A phenylalanine sits in a loop of our target, in a short stretch it shares with two aspartates, a glycine and an arginine. That loop and the helices around it form the site on a PadR family transcriptional regulator from a Micrarchaeota archaeon.

Target sequence: MKEILKLKGGKEHLEKMAKKARTGFETFVLWLFSKRDMHGYELIRILSEEDGFDRAITAAMIYPLLNDMGRRGLLKHKTIPTGKRVKKVYSITPKGIKNLDEAKKRFRQNNLMGNFLREMLK

The starting binder, an 87-residue minibinder of three helices: SEELEALKERGKKFLDEVVDSVEEITEKGGDPELMQDVIAFAIFYYIIMMGLFKSGEVSFEEAMKSFEKFEEKLLAYLEEVLEEVEQ

Predicted complex (target, then binder):
């Protein structure tokens, strides 16, 4: 098993793939916002209701992601009072739509994750 | 289908194991930003494999084998990280 990973190269490769996969997850989240506006809470609920995601999807993971996407101009938000609290409703921006369209083209032209998965079968 | 449900159950078990390891590493002082990247990796891998299976691009056997191999790599990595933080 350790030979497959190679002590140093395997660890570094996995960490590089994890960073690339985070960008892919960001694109998936952006795609969800292309379908409708949502609170961060609604996003967490929708994702957590998928089998297996209930423990992996947390506010600690999602809110920093949404804030970063907002800072980069991919999402915008407005604050809406909800009972005693205020909540942010996130919406995709024109820049976010362009980013999503570019990501879709790259996926169709270059299936890097699919190639990685096929290599794991060998 | 029966195959789809088997893959979901396999993926849930895997994700739970990743979360257990990440929680232990984080409690012992591991890098929380790196651990969040690892969880995102496991989630995205699951999403992609389920999508490829549902679209017919990979067979059930290919998906199961890929899960097993990815799990071995990721959990071995997490075991290494755990050993490092315990030193």
């Amino acid at each position: 098993m350790k030979e497959i990973l190679k002590l140093k190269g395997g660890k570094e490769h996995l960490e590089k793939m994890a960073k690339k996969a985070r960008t892919g997850f960001e694109t998936f989240v952006l795609w969800l916002f292309s379908k409708r506006d949502m609170h961060g809470y609604e996003l967490i609920r929708i994702l957590s209701e998928e089998d297996g995601f209930d423990r992996a999807i947390t506010a600690a993971m999602i809110y920093p992601l949404l804030n970063d996407m907002g800072r980069r101009g991919l999402l915008k938000h407005k604050t809406i009072p909800t009972g005693k609290r205020v909540k942010k409703v996130y919406s995709i921006t024109p820049k976010g739509i362009k980013n999503l369209d570019e990501a879709k083209k790259r996926f169709r032209q270059n299936n890097l994750m699919g190639n990685f998965l096929r290599e794991m079968l060998k | 289908s029966e195959e789809l449900e088997a893959l979901k159950e396999r993926g849930k078990k895997f994700l739970d194991e990743v979360v257990d390891s990440v929680e232990e590493i984080t409690e012992k002082g591991g890098d929380p930003e790196l651990m969040q990247d690892v969880i995102a990796f496991a989630i995205f891998y699951y999403i992609i494999m389920m999508g490829l299976f549902k679209s017919g691009e990979v067979s059930f056997e290919e998906a199961m084998k890929s899960f097993e191999k990815f799990e071995e790599k990721l959990l071995a990595y997490l075991e290494e990280v755990l050993e490092e933080v315990e030193q």

Every structure and binding effect here is computed, and none is measured. Each round mutates the binder and compares the variant with the incumbent, the best design so far.

Q: Rank Q36M/E62Q against the starting design: which is predicted to bind more strongly?

A: The variant appears stronger and becomes the incumbent. On helix 2, Q36 gives up a hydrogen bond to the backbone of target A60, and methionine lies against target R22, M61 and P64, a patch that plausibly suits a flexible, nonpolar chain. On helix 3, position 62 lets go of target L121. Binder E33 also gains a salt bridge to R22. This round cannot divide the credit between the mutations.

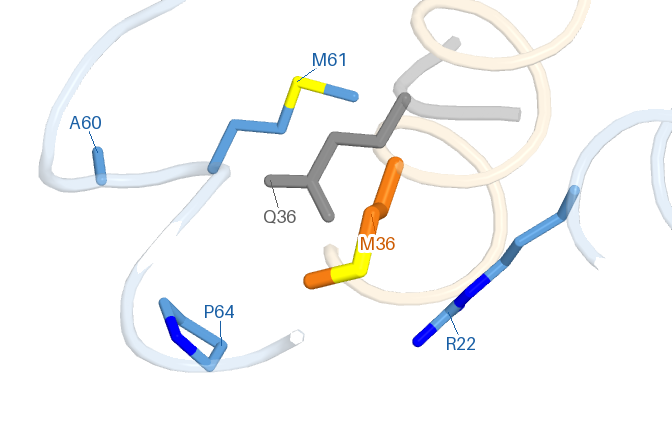
Q36M with target R22, A60, M61 and P64, the old side chain in gray, the new in orange and target residues in blue. Dashes in these pictures mark polar contacts in a single prediction; the description keeps to bonds found in a majority of the models.

Q: Would D37R be considered an affinity-maturing change?

A: No, it is predicted to erode affinity badly. D37, on helix 2, touches target A18 and forms a salt bridge with target R22. Arginine would set positive against positive there, a likely cause, though the variant cannot be placed reliably enough to tell.

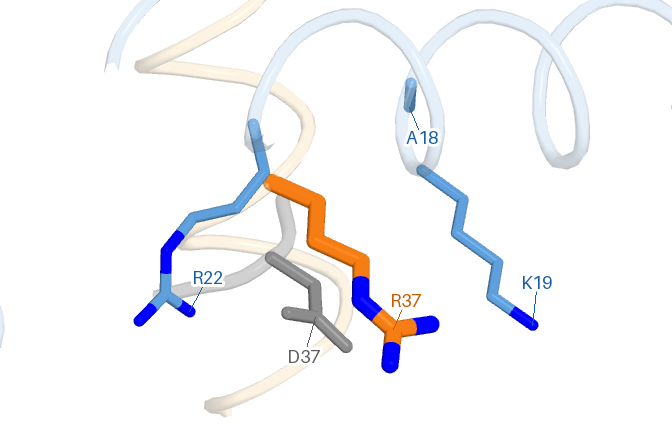
D37R with target A18, K19 and R22.

Q: Predict the direction in which D37S/A40S shifts affinity.

A: Downward; affinity likely drops. Both serines still touch target R22, but the salt bridge from position 37 is gone. Losing that charge may be the cost, as may putting a polar group in place of the neighbouring alanine.

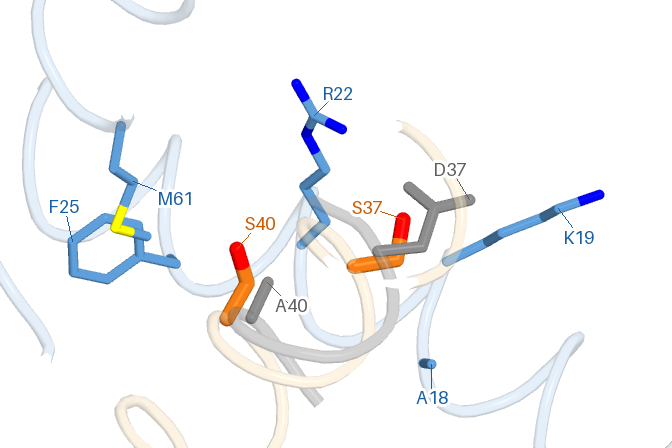
D37S/A40S with target A18, K19, R22, F25 and M61.

Q: Is Y45M/Y46G an upgrade over the incumbent?

A: No, it is a large predicted downgrade, with no trustworthy model of the complex. In the incumbent, Y45 has no lasting target contact, while Y46 rests on target D51 and the loop phenylalanine, F53. Glycine removes that ring and tends to destabilize helices, so it is the likelier culprit.

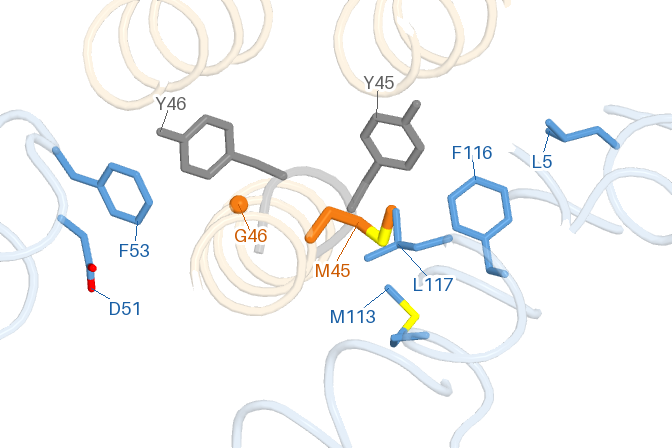
Y45M/Y46G with target D51, F53, M113, F116 and L117.

Q: Rank M36F/L52I against the incumbent: which binds more strongly?

A: The incumbent is predicted to. F36 keeps target R22 and M61 but trades P64 for L65, and I52, further along helix 2, only grazes target L112. A rigid ring may fit this patch less well than methionine, although either mutation could be responsible.

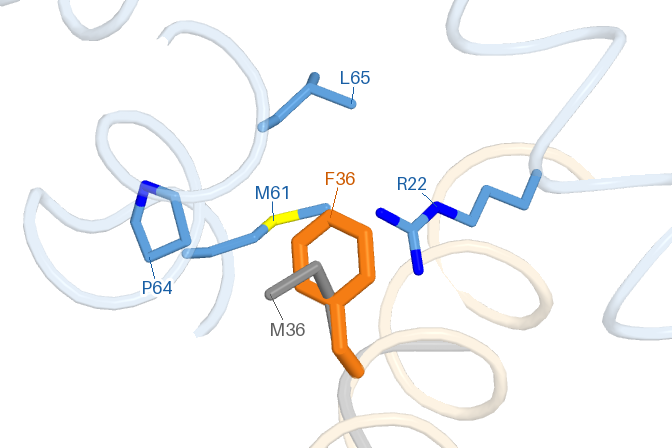
M36F with target R22, M61, P64 and L65.

Q: Would I39K count as affinity-maturing?

A: Yes, it is predicted to mature affinity, and it is carried forward. I39, on helix 2, touches target M61. Lysine keeps that contact, reaches target A56 and hydrogen-bonds to its backbone. Its carbon chain can stand in for a hydrophobic residue while its tip finds a polar partner, which may explain the gain.

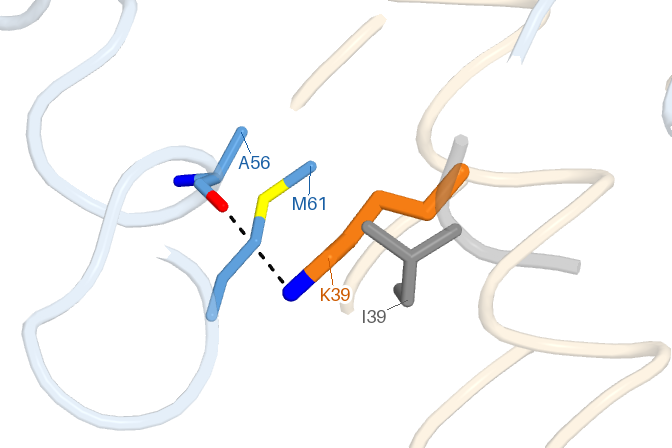
I39K with target A56 and M61.

Q: In which direction does E33L shift affinity?

A: Downward, by prediction. E33, early in helix 2, forms a salt bridge with target R22, whereas leucine makes no lasting target contact. Binder M36 loses R22 as well. The arginine seems to reward a second acid beside D37.

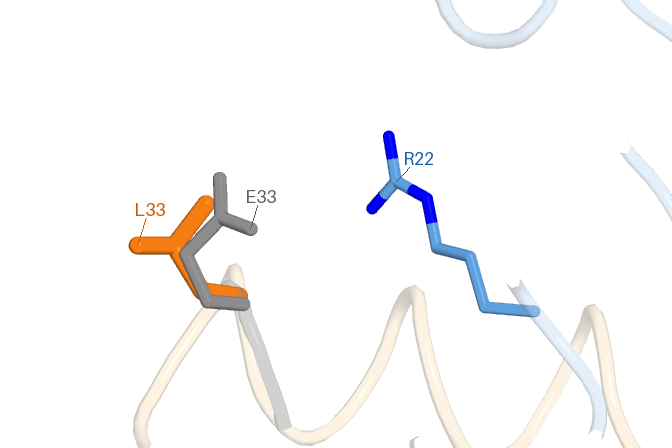
E33L with target R22.

Q: Is F41V/F44Q an upgrade for binding?

A: No, it is modelled as a steep downgrade. These helix 2 rings cover a largely nonpolar surface: target L14, M17, A18, A21 and M113 for F41, and target A21, G24 and F25 for F44. Valine loses L14 and M113, and glutamine loses F25. Small alanines and a glycine leave room that large rings probably fill best.

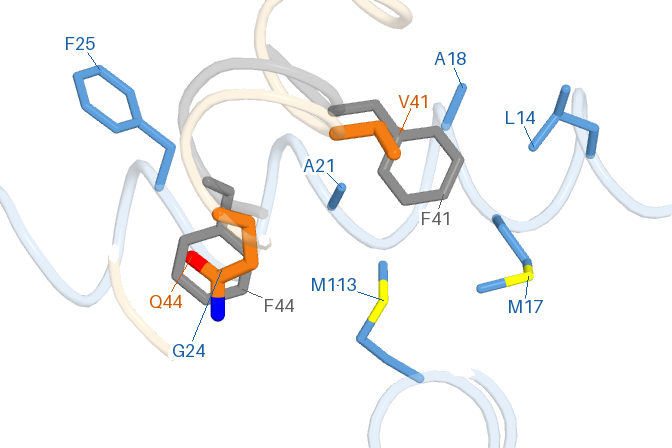
F41V/F44Q with target L14, M17, A18, A21, G24, F25 and M113.

Q: Rank D16K against the incumbent: which comes out stronger?

A: The incumbent is expected to bind more strongly. D16, on helix 1, holds target R55 through a salt bridge and a backbone hydrogen bond. Lysine loses both and brings its own positive charge close to the arginine, so repulsion is a reasonable reading.

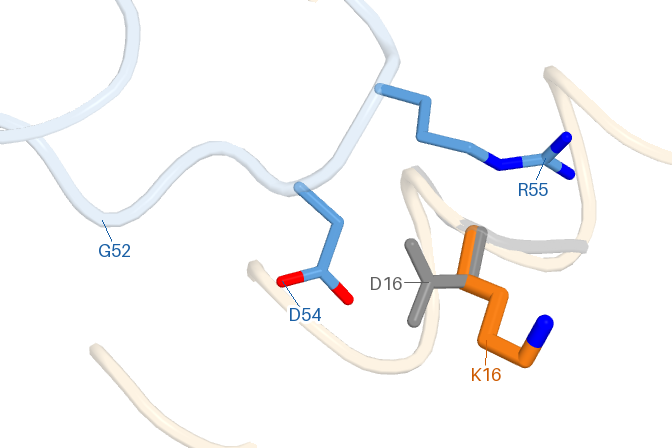
D16K with target G52, D54 and R55.

Q: Would M36Q be considered affinity-maturing?

A: No, it erodes predicted affinity. Restoring the original glutamine leaves only glancing contact with target R22 and M61, where methionine sits snugly. With position 36 now changed alone, we can infer that methionine contributed to the first round's gain.

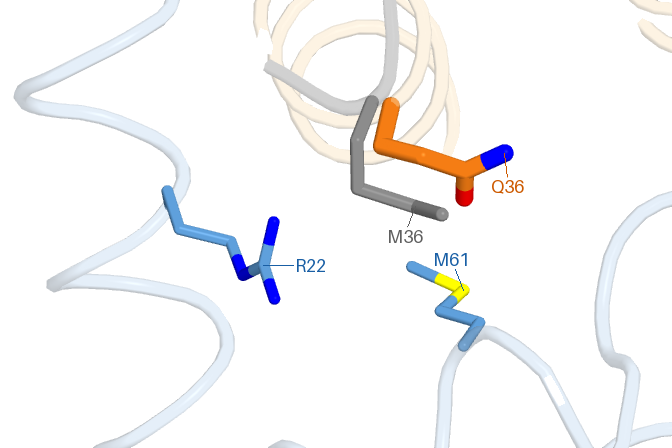
M36Q with target R22 and M61.

Q: Predict how E80K/E84K shifts affinity.

A: Sharply downward in the model. On helix 3, E84 forms a salt bridge with target K11, and E80 brushes the same lysine. K84 puts like charge beside it, K80 loses touch, and the binder shifts on the target. New contacts from binder I47 and I48 to target F116 evidently do not compensate.

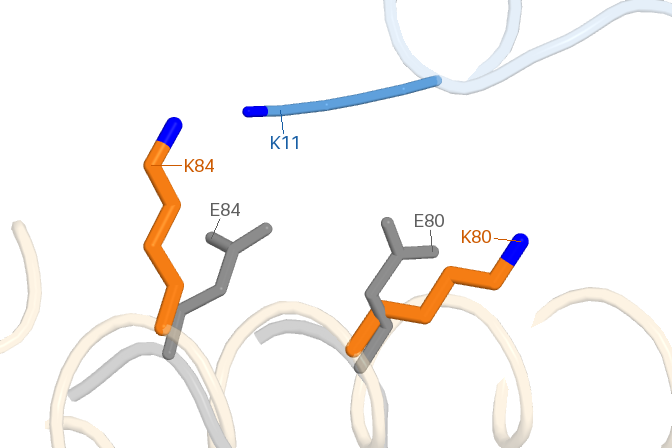
E80K/E84K with target K11, the old binder laid onto the new pose.

Q: Is D16N/F41Y an upgrade over the incumbent?

A: No, it is a predicted sideways move, and the incumbent stays. N16 gives up the salt bridge and only skims target R55. Y41 covers much the same surface as phenylalanine, exchanging target M113 for F116. Unless the two effects cancel, position 41 accepts either ring, and position 16 tolerates a neutral residue better than a positive one.

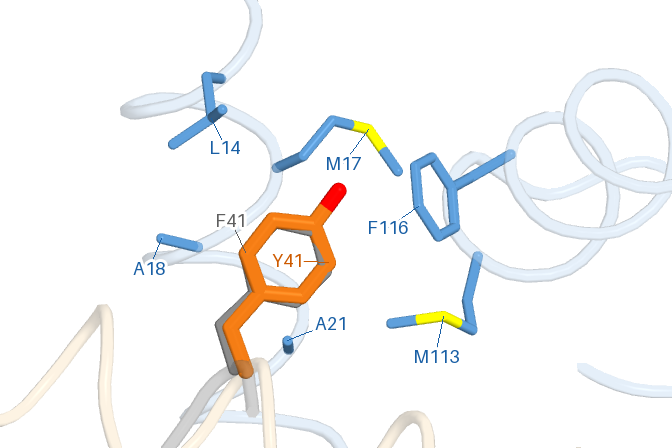
F41Y with target L14, M17, A18, A21, M113 and F116.

Q: Rank K12E/E57R against the incumbent: which binds more strongly?

A: The prediction favors the incumbent. K12, on helix 1, lies along target D51 and G52 and forms a salt bridge with target D54. Glutamate keeps only G52. Position 57, in a binder loop, has no lasting target contact either way, so suspicion falls on the acid facing an acidic stretch.

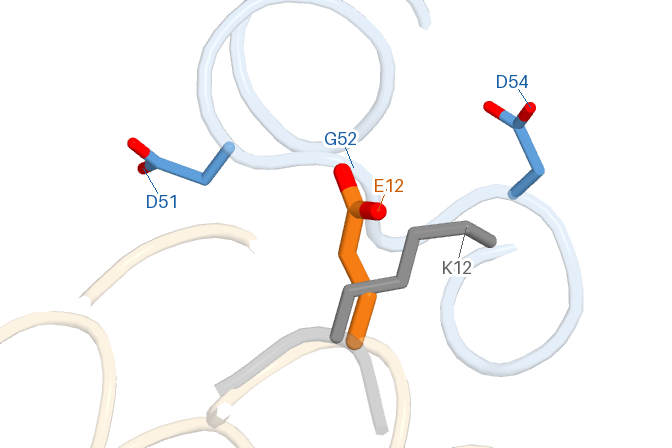
K12E with target D51, G52 and D54.

Q: Would M36Q/I43L mature affinity?

A: No, the computed loss is large. Q36 again makes only light contact. I43, mid-helix 2, nestles among target F25, F53, A56, I57 and M61, and leucine loses F25. Since M36Q alone costs less, leucine probably adds harm of its own: shape seems to matter here even between isomers.

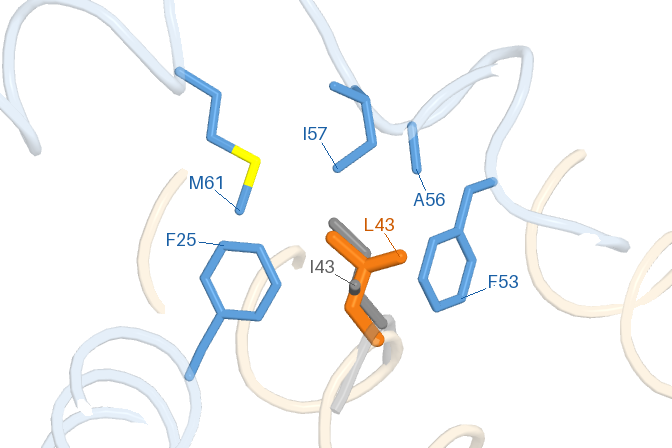
I43L with target F25, F53, A56, I57 and M61.

Q: Predict the direction in which F44Y/Q62L shifts affinity.

A: Neither direction; affinity is likely unchanged, so the incumbent remains. Y44 retains target A21, G24 and F25 and adds M113, while position 62 loses its faint contact with target L121. Keeping the ring appears to be enough at position 44.

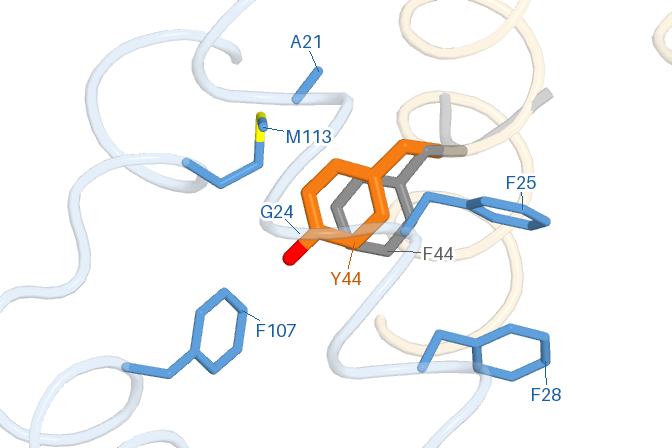
F44Y with target A21, G24, F25, F28, F107 and M113.

Q: Is D37I/M49Y an upgrade for binding?

A: No, it is a major predicted downgrade. Y49, on helix 2, sits more firmly on target L117 than methionine does. But I37, while still touching target A18 and K19, cannot pair with target R22, and binder E33, M36 and A40 lose that arginine too. Every replacement of D37 accompanies a loss, which points to its charge.

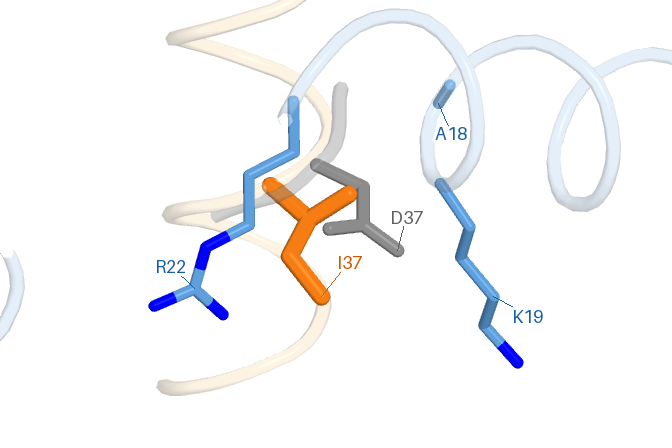
D37I with target A18, K19 and R22.

Q: Rank G11T/I47M against the incumbent: which binds more strongly?

A: The variant is predicted to, and it takes over as incumbent. On helix 1, threonine reaches target F53 where glycine has no lasting contact. On helix 2, methionine keeps isoleucine's contacts with target F25, F28 and F53 and extends to target L47. Fuller burial of this hydrophobic cluster may outweigh the loss of binder D16's salt bridge to target R55 and binder K39's contact with target A56, though neither mutation is tested alone.

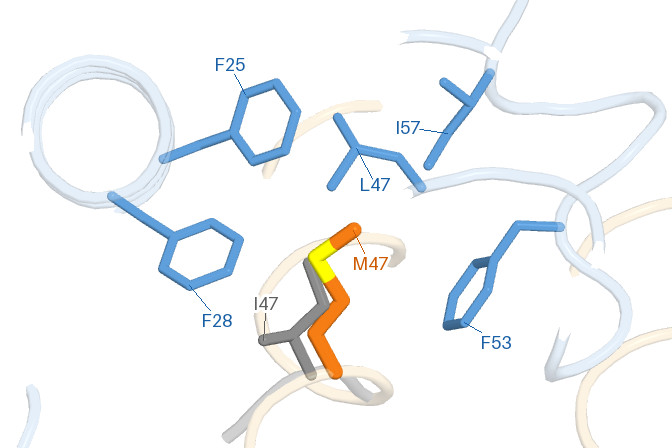
I47M with target F25, F28, L47, F53 and I57.

That design is the best overall. It carries G11T/Q36M/I39K/I47M/E62Q and is predicted to bind far better than the start, with a confidently modelled interface.

Final sequence: SEELEALKERTKKFLDEVVDSVEEITEKGGDPELMMDVKAFAIFYYMIMMGLFKSGEVSFEQAMKSFEKFEEKLLAYLEEVLEEVEQ

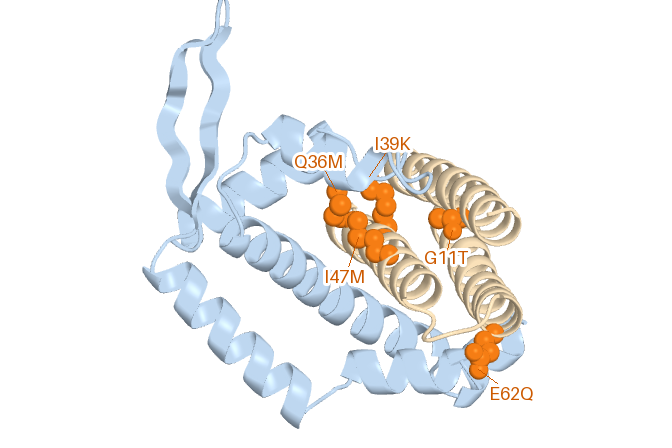
The final complex, with the target pale blue, the binder pale orange and side chains that differ from the start as orange spheres.

So what does this target want? The predictions favor a hydrophobic core carried by helix 2: aromatic rings at binder positions 41 and 44 over the target helix spanning L14 to F25, isoleucine at 43, and Y46 and M47 around target F53, joined by T11 from helix 1. Beside target M61, they favor long, flexible side chains, methionine at 36 and lysine at 39.

Around that core they favor complementary charges: binder E33 and D37 for target R22, binder E84 for target K11, and binder K12 for target D54. Near target R55, where binder D20 supplies a salt bridge, position 16 can apparently be acidic or neutral. They disfavor like charges at any of these places, removing the acids around R22, and variants that strip out the core's rings or reshape I43.